Refining a nanobody against a cupin protein from Amorphus

The surface covered by the starting nanobody was a patch of strands and adjoining loops, where hydrophobic side chains lay among charged ones. It belonged to the target, a quercetin dioxygenase-like cupin family protein from Amorphus. All structures and binding effects described here were computed, and none was measured.

Target sequence: MPRPWHLMTATLGAVLLSSASLMAEPGSVVVKKVLETTETASGRPITVPPHPELTVSTYTIPAHESLAMHKHPYARYAYVLEGRITVETLTGERFDYETGDVIVEVIDQWHLGRTGDGPARLLVIDQTPPGASATILKDKSATE

Starting nanobody: EVQLVESGGGLVQAGGSLRLSCVASGILVSDHTLAWYRQPPGNERDWVATIYIEDTYYADSVKGRFTVSRDNAKNTLYLQMNSLEPEDTATYYCWDMDLDIWGQGTLVTVSS

Modelled complex:
């Protein structure tokens, strides 16, 4: 659960008169919790295979694009680097995300991602059994 | 050029049944993820049912009363609605989830 941070910046009032605004004093490390959860977007438990293979990718998705219907049998996380994306499941669930959001993708549920008027860029993190495919498409629509 | 056209709406008594049709052109219903939504008067659209290949999914409010199906030869999606209640009164829309394309809707009115 995110909560407001008290920024513990040592403020030297007399120093502020020296036009040092462009050279702000290095402060303390600031940690802001963006997400803390044990569940995917749809409320199912997050599971991770033992000894996983980590894959990190970037996705650049044009405006007005619907990604093919797919599912991930294993844990996938994404961070929205830029833009907006909507995820829709076959059970009528809809999740809207924008820049700075973390997506804990639904596991083993058919879904698709969709952009609106602008493109999206995502950082995508998969944790799979070694050698396993992160994404399953239907047979007659597979284009991997 | 893709079109979805709903029909079969009308006035029906509570407890009755009605079958809605959604005729598709420009796509094959066998190859697409298709859904029914409904919009009650003065409210937002609510998900009703989805069909994907041979799998079907239903909102809790209609489960056991409504059945989604398709006829690939006629390129048509169906919604069979049984045990209708006044709360089912809405404009029903067919939706191609893959293309994000909607039909024009068909009105169902359930009277008590």
């Amino acid at each position: 659960m995110p909560r407001p941070w008290h920024l513990m910046t040592a403020t030297l009032g007399a120093v502020l008169l020296s036009s040092a605004s462009l050279m702000a004093e290095p402060g303390s490390v600031v940690v802001k919790k963006v997400l803390e959860t044990t569940e995917t977007a749809s409320g199912r438990p997050i599971t991770v295979p033992p000894h996983p293979e980590l894959t990190v990718s970037t996705y650049t998705i044009p405006a007005h694009e619907s990604l093919a219907m797919h599912k991930h049998p294993y844990a996938r996380y994404a961070y929205v680097l830029e833009g907006r994306i909507t995820v829709e499941t076959l059970t009528g669930e809809r999740f809207d995300y924008e820049t700075g959001d973390v997506i804990v993708e639904v596991i083993d549920q058919w879904h698709l991602g969709r952009t609106g008027d602008g493109p999206a860029r995502l950082l995508v993190i998969d944790q799979t059994p070694p050698g396993a495919s992160a994404t399953i498409l239907k047979d007659k629509s597979a284009t991997e | 050029e893709v079109q979805l056209v709903e029909s079969g709406g009308g006035l029906v008594q509570a407890g009755g049944s009605l079958r809605l049709s959604c005729v598709a052109s420009g796509i094959l219903v066998s190859d697409h993820t298709l859904a029914w939504y409904r919009q009650p008067p003065g409210n937002e659209r609510d998900w009703v049912a989805t069909i994907y290949i041979e799998d079907t999914y239903y909102a809790d409010s209609v489960k056991g009363r409504f059945t989604v199906s398709r006829d690939n030869a006629k390129n048509t999606l169906y919604l069979q609605m049984n045990s209708l209640e006044p709360e089912d009164t809405a404009t029903y829309y067919c939706w191609d989830m893959d293309l994000d394309i909607w039909g024009q809707g068909t009105l169902v009115t359930v009277s008590s």

Residues are numbered sequentially along each chain, not by an antibody scheme. In the starting model, the binder's CDR2 residues T50, Y52 and Y57 gathered around target L90, while its framework residue W47 rested on target T91 and G92. CDR3 covered target E88, L112 and R114 and reached target S66. Each mutant was made from the incumbent, the best design up to that point, and compared with it. Edits always refer to the binder.

1. The L28P, D98E mutant was set against the starting design, and its predicted binding was far inferior. Binder L28 in CDR1 had made no lasting contact, while D98 in CDR3 had formed a backbone hydrogen bond with target S66. Proline restricts a backbone and glutamate lengthens a side chain, but the mutant could not be placed reliably on the target, so the cause was unclear.

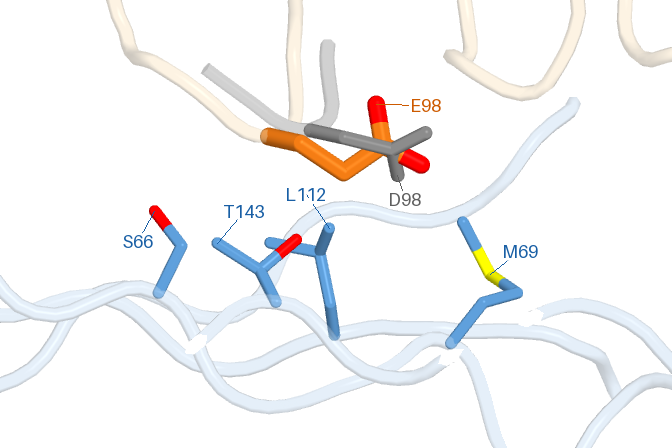
D98E near target S66, M69 and L112, with the old side chain in gray, the new one in orange and target residues in blue. Throughout, dashed lines are the polar contacts of just the one model drawn; the text goes by what most predictions agree on, which may be fewer bonds.

2. With T50A and Y52N applied, modelled binding was greatly reduced. In CDR2, T50 had lain against target L90 and hydrogen-bonded to its backbone, and Y52 had touched target M69, L90, W110 and K138. No dependable complex emerged. Alanine lacks a hydroxyl and asparagine a broad ring, so either edit could have loosened the hold on this largely hydrophobic patch.

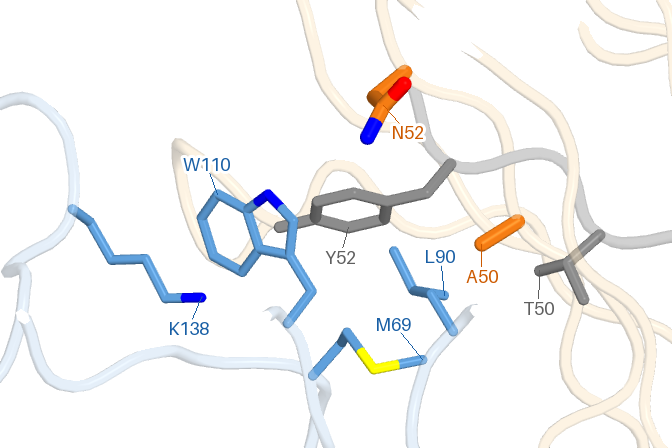
Y52N and T50A beside target M69, L90, W110 and K138.

3. Here L28P, S30K and D98E sharply lowered predicted binding, leaving the nanobody's position uncertain. Neither CDR1 residue, L28 or S30, had engaged the target steadily, and only binder D98 had a bond at stake, with target S66. Adding a lysine at position 30 thus did not rescue mutant 1.

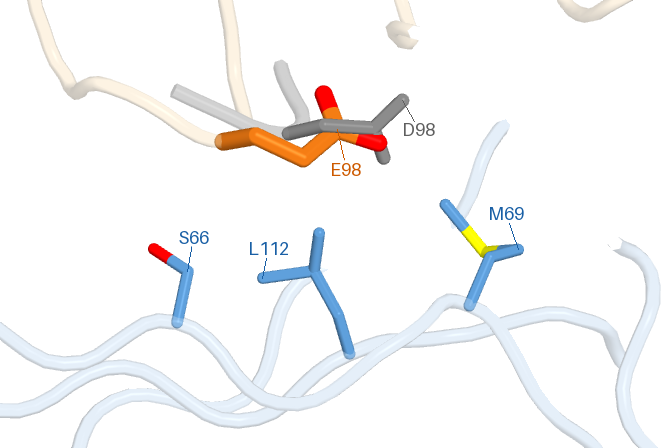
D98E with target S66, M69 and L112.

4. For S30R, Y57T and D98L, computed affinity was much lower than the incumbent's, with no convincing binding geometry. Binder Y57 had covered target L90 and T91, which a short threonine might not reach. Leucine also replaced an acid beside polar target S66, and arginine added charge to CDR1, so no single edit could be blamed.

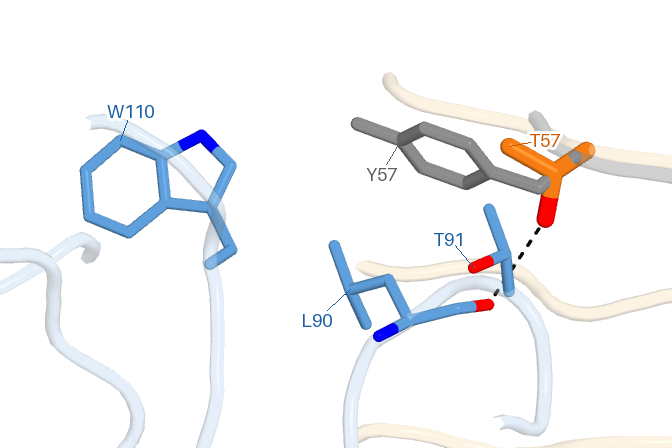
Y57T next to target L90, T91 and W110.

5. The T50W, D100P mutant was compared with the incumbent and predicted to bind far more weakly. Tryptophan may have been too bulky for threonine's place against target L90. In CDR3, proline removed an acidic side chain that had leaned on target R114 and constrained the loop. Without a trustworthy complex, both explanations remained inferences.

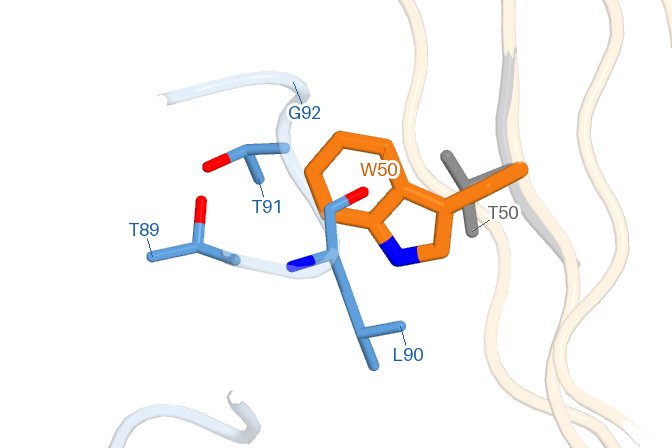
T50W laid onto the earlier design's pose, by target T89, L90, T91 and G92.

6. With H32D and Y52E, binding was expected to fall steeply, and no clear bound arrangement was found. Binder H32 in CDR1 had lacked a regular partner, whereas the Y52 ring had met target M69, L90 and W110. A carboxylate is costly to bury among such residues, perhaps even with target K138 nearby, though H32D may also have contributed.

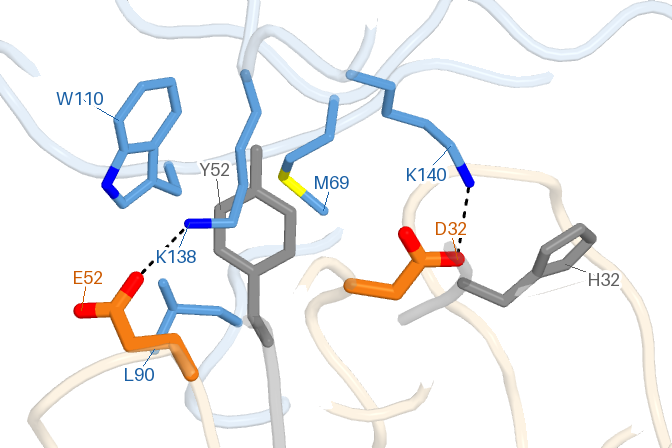
Y52E and H32D with target M69, L90, W110, K138 and K140.

7. Together, T50H, Y52L and D98Q cut modelled binding severely, and the new contacts could not be established. Histidine put a ring where threonine had bonded to the backbone of target L90, and glutamine removed the charge beside target S66. Leucine kept binder position 52 hydrophobic but lacked tyrosine's flat face, which may have mattered against target M69 and W110.

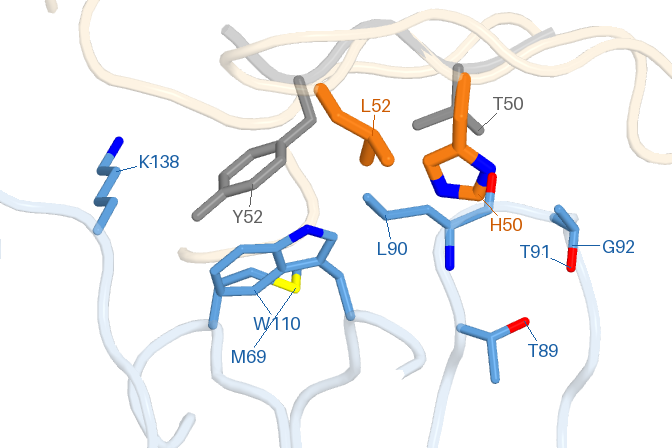
Y52L and T50H overlaid on the earlier design's pose, among target M69, L90, T91, W110 and K138.

8. For Y57R with L99M, predicted affinity was far lower, and the docking was unreliable. Binder L99 in CDR3 had only grazed target R114, while Y57 had rested on target L90 and T91. A flexible, charged arginine was plausibly a poor substitute for that ring, although the edits were not tested separately.

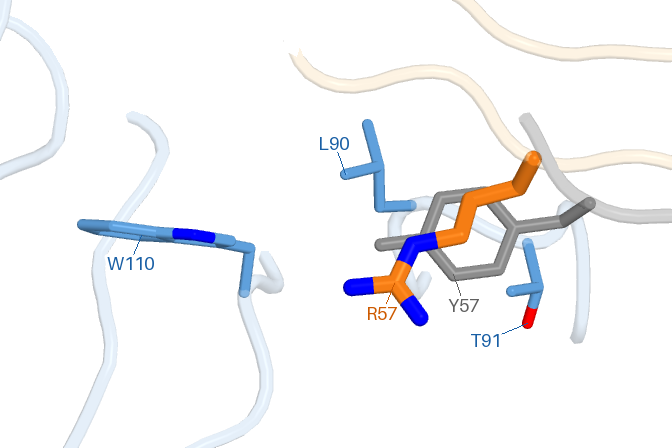
Y57R alongside target L90, T91 and W110.

9. The S30K, D98E mutant was set against the incumbent, and its computed binding was superior. Binder K30, like the serine, found no steady partner. E98 exchanged the backbone hydrogen bond with target S66 for packing against target S66 and L112, probably through its longer reach. Elsewhere, binder Y52 gained contact with target K140 and binder I53 with target T143, while binder M97 left target M69 and binder D100 approached the like charge of target E88. Both edits were carried forward. Mutant 3 differed only by L28P, so that proline was unfavorable in this setting.

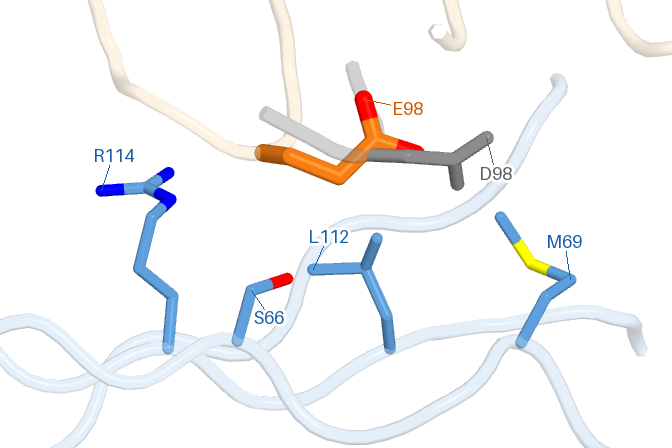
D98E amid target S66, M69, L112 and R114.

10. With L28P and E54D applied, predicted binding was reduced, and the incumbent stayed. Binder E54 in CDR2 had only brushed target A142 and T143, and L28 had no stable contact. These contacts explained little, and the mutant's placement was uncertain, but the result agreed with the earlier cost of proline.

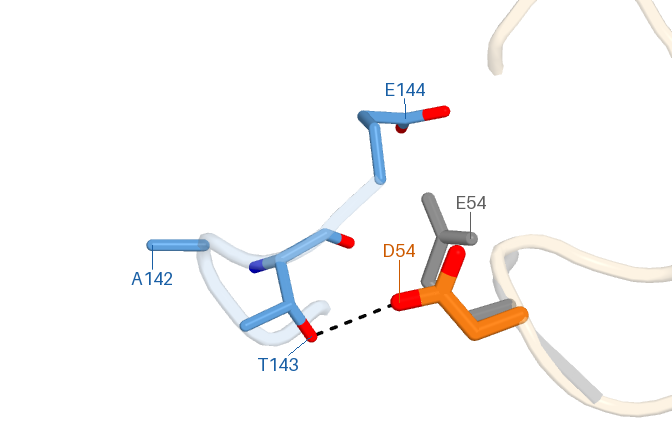
E54D near target A142, T143 and E144.

11. Here L28P and I53G greatly raised predicted binding, and both entered the incumbent. Binder I53 in CDR2 had pressed against target K138, K140 and T143. Neither G53 nor P28 made a lasting contact, but neighboring Y52 gained a hydrogen bond to the backbone of target K138. Removing a branched side chain may have let CDR2 and this target loop fit together better. This sequence differed from mutant 3 only by I53G, so glycine made the difference when P28 was present; whether the proline itself helped was unknown.

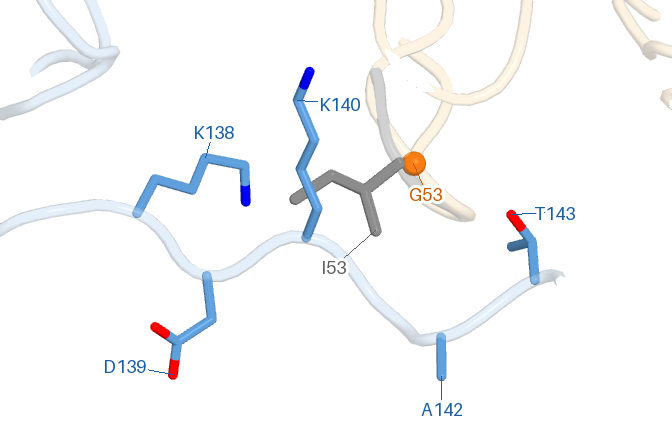
I53G beside target K138, K140 and T143.

12. For Y52N, E98D and D100E, expected affinity was far below the incumbent's, with no credible complex. Asparagine removed the ring that had spanned target M69, L90, K138 and K140, and aspartate shortened the reach toward target L112. Binder D100 had formed salt bridges with target R94 and R114. Both CDR3 edits preserved charge, but may have misplaced it.

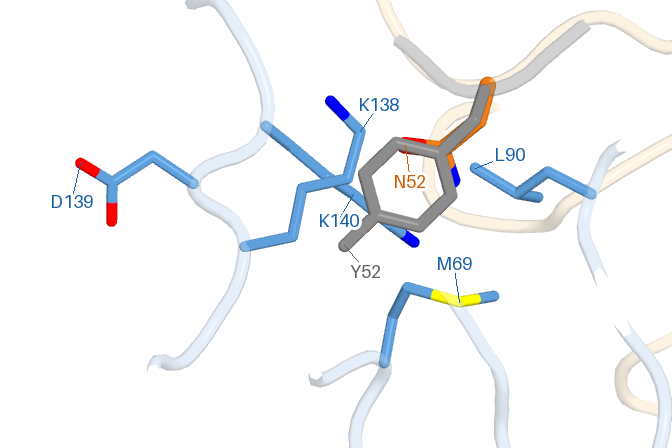
Y52N placed on the earlier design's pose, with target M69, L90, K138 and K140.

13. The W95R, E98L mutant was weighed against the incumbent, and its modelled binding was far inferior. In CDR3, W95 had lain against target E88, and E98 against target S66 and L112. Arginine might seem suited to the acid and leucine to leucine, yet no well-defined complex resulted. Possibly the tryptophan's broad surface was needed, or target R94 and R114 disfavored a more positive loop.

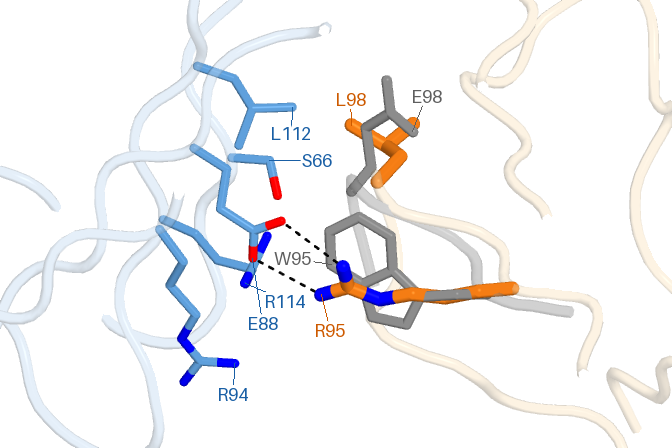
E98L and W95R with target S66, E88, R94, L112 and R114.

14. With Y52F and E98Q applied, computed binding was much reduced. Binder F52 still touched target M69, L90 and K138, but lost the hydrogen bond to the K138 backbone and the contact with target K140. Binder Q98 gave up its packing for a backbone hydrogen bond with target S66. Binder M97 gained target M69 and T89, while D100 escaped target E88 but lost its salt bridge to target R94. The missing hydroxyl, the missing charge or both probably outweighed those gains.

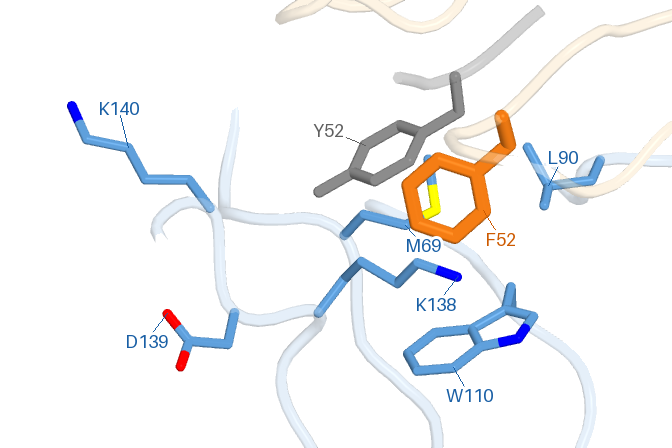
Y52F among target M69, L90, W110, K138 and K140.

15. Here the CDR1 edits K30N, D31A and H32D raised predicted binding, and all were kept. In the incumbent, K30 had come to form a salt bridge with target E144, whereas N30 merely skimmed target K140 and A142 to E144. Binder A31 retained a backbone hydrogen bond with target K140, and D32, like the histidine, scarcely met that lysine. The contacts did not explain the gain.

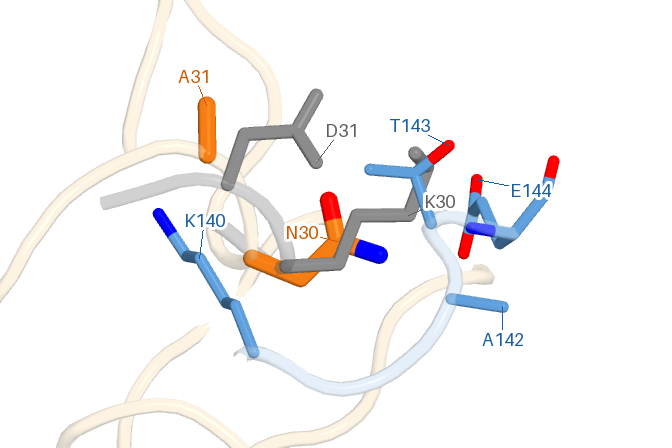
K30N and D31A near target K140, A142, T143 and E144.

16. For A31L with Y57D, modelled affinity was much lower, and the binding geometry was unresolved. Binder A31 had shared a backbone hydrogen bond with target K140, which a larger leucine might have disturbed. Aspartate replaced the ring over target L90 and T91 with a short, charged group, probably a poor cover for that surface.

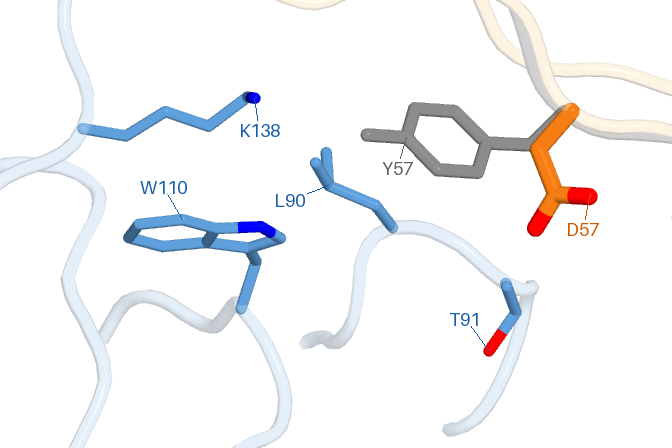
Y57D superimposed on the earlier design's pose, by target L90, T91, W110 and K138.

17. The T50S, E54V, E98D mutant was set against the incumbent, and its predicted binding was far poorer. Binder E54 had hardly reached target S141. Serine kept a hydroxyl but dropped a methyl group beside target L90, and aspartate shortened the side chain lying on target S66 and L112. Small packing losses may have added up, though no reliable structure was available to show it.

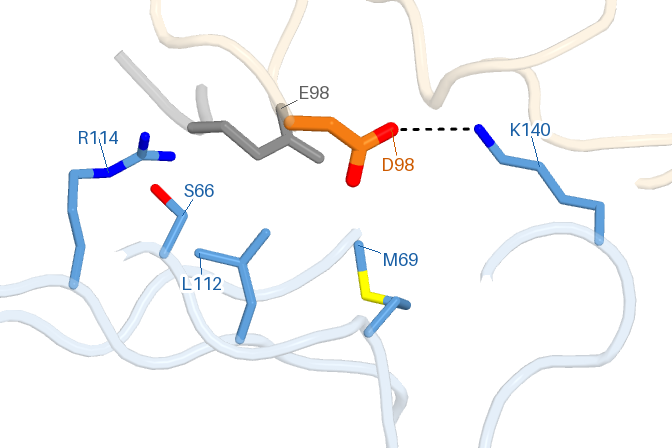
E98D with target S66, M69, L112 and R114.

18. With N30E and T50M applied, binding was expected to drop heavily, and the mutant found no assured position. Binder N30 had only lightly touched the target's C-terminal residues. Methionine is longer than threonine and has no hydroxyl to offer the backbone of target L90, a plausible cause, although the added CDR1 charge could not be excluded.

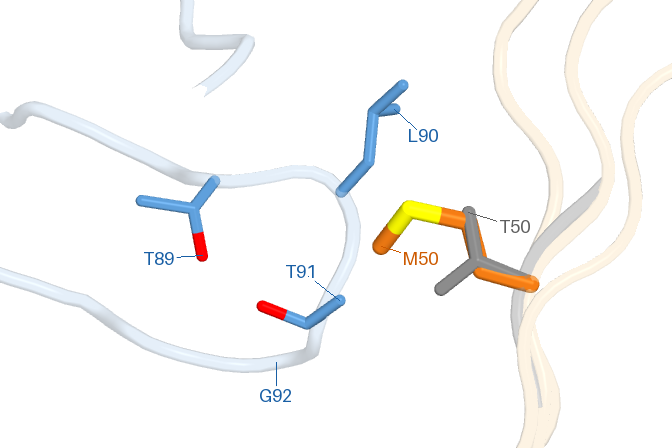
T50M laid onto the earlier design's pose, beside target T89, L90, T91 and G92.

The best design overall was mutant 15, which carried L28P, S30N, D31A, H32D, I53G and D98E relative to the start. It was predicted to bind far better than the starting nanobody, and its interface was modelled with confidence.

Final nanobody: EVQLVESGGGLVQAGGSLRLSCVASGIPVNADTLAWYRQPPGNERDWVATIYGEDTYYADSVKGRFTVSRDNAKNTLYLQMNSLEPEDTATYYCWDMELDIWGQGTLVTVSS

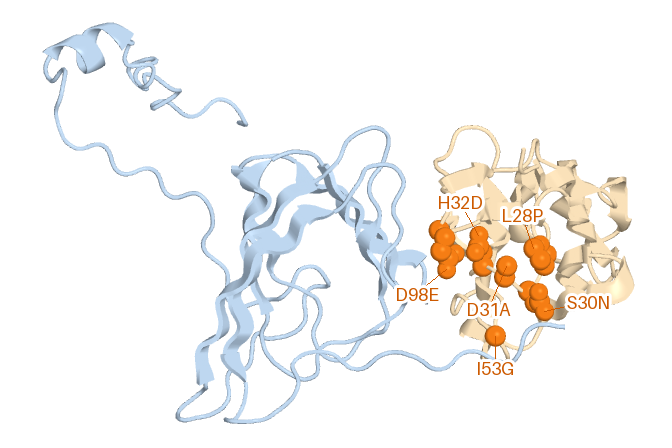
The whole final complex, with the target in pale blue, the binder in pale orange and side chains that differ from the start as orange spheres.

For this target, the predictions favored close packing around its L90 loop: a small, hydroxyl-bearing threonine at binder position 50, tyrosines at 52 and 57, and the unedited W47 alongside. Y52 supplied both a ring for the hydrophobic patch and a hydrogen bond to the backbone of target K138. Glycine was preferred at 53, at least with P28. Binder D55 paired with target K138, and A31 held target K140 through a backbone hydrogen bond.

In CDR3, the favored design placed the large W95 and M97 against target E88, with M97 also reaching target L112 and R114. It used the longer acid, glutamate, at 98 against target S66 and L112, and aspartate at 100 opposite target R94 and R114. The predictions disfavored every mutant that replaced binder T50, Y52, Y57, W95 or D100, or E98 once it was present, even where the swap was conservative. Because those edits came in combinations, these positions are best treated as ones to preserve, without assuming that each is essential alone.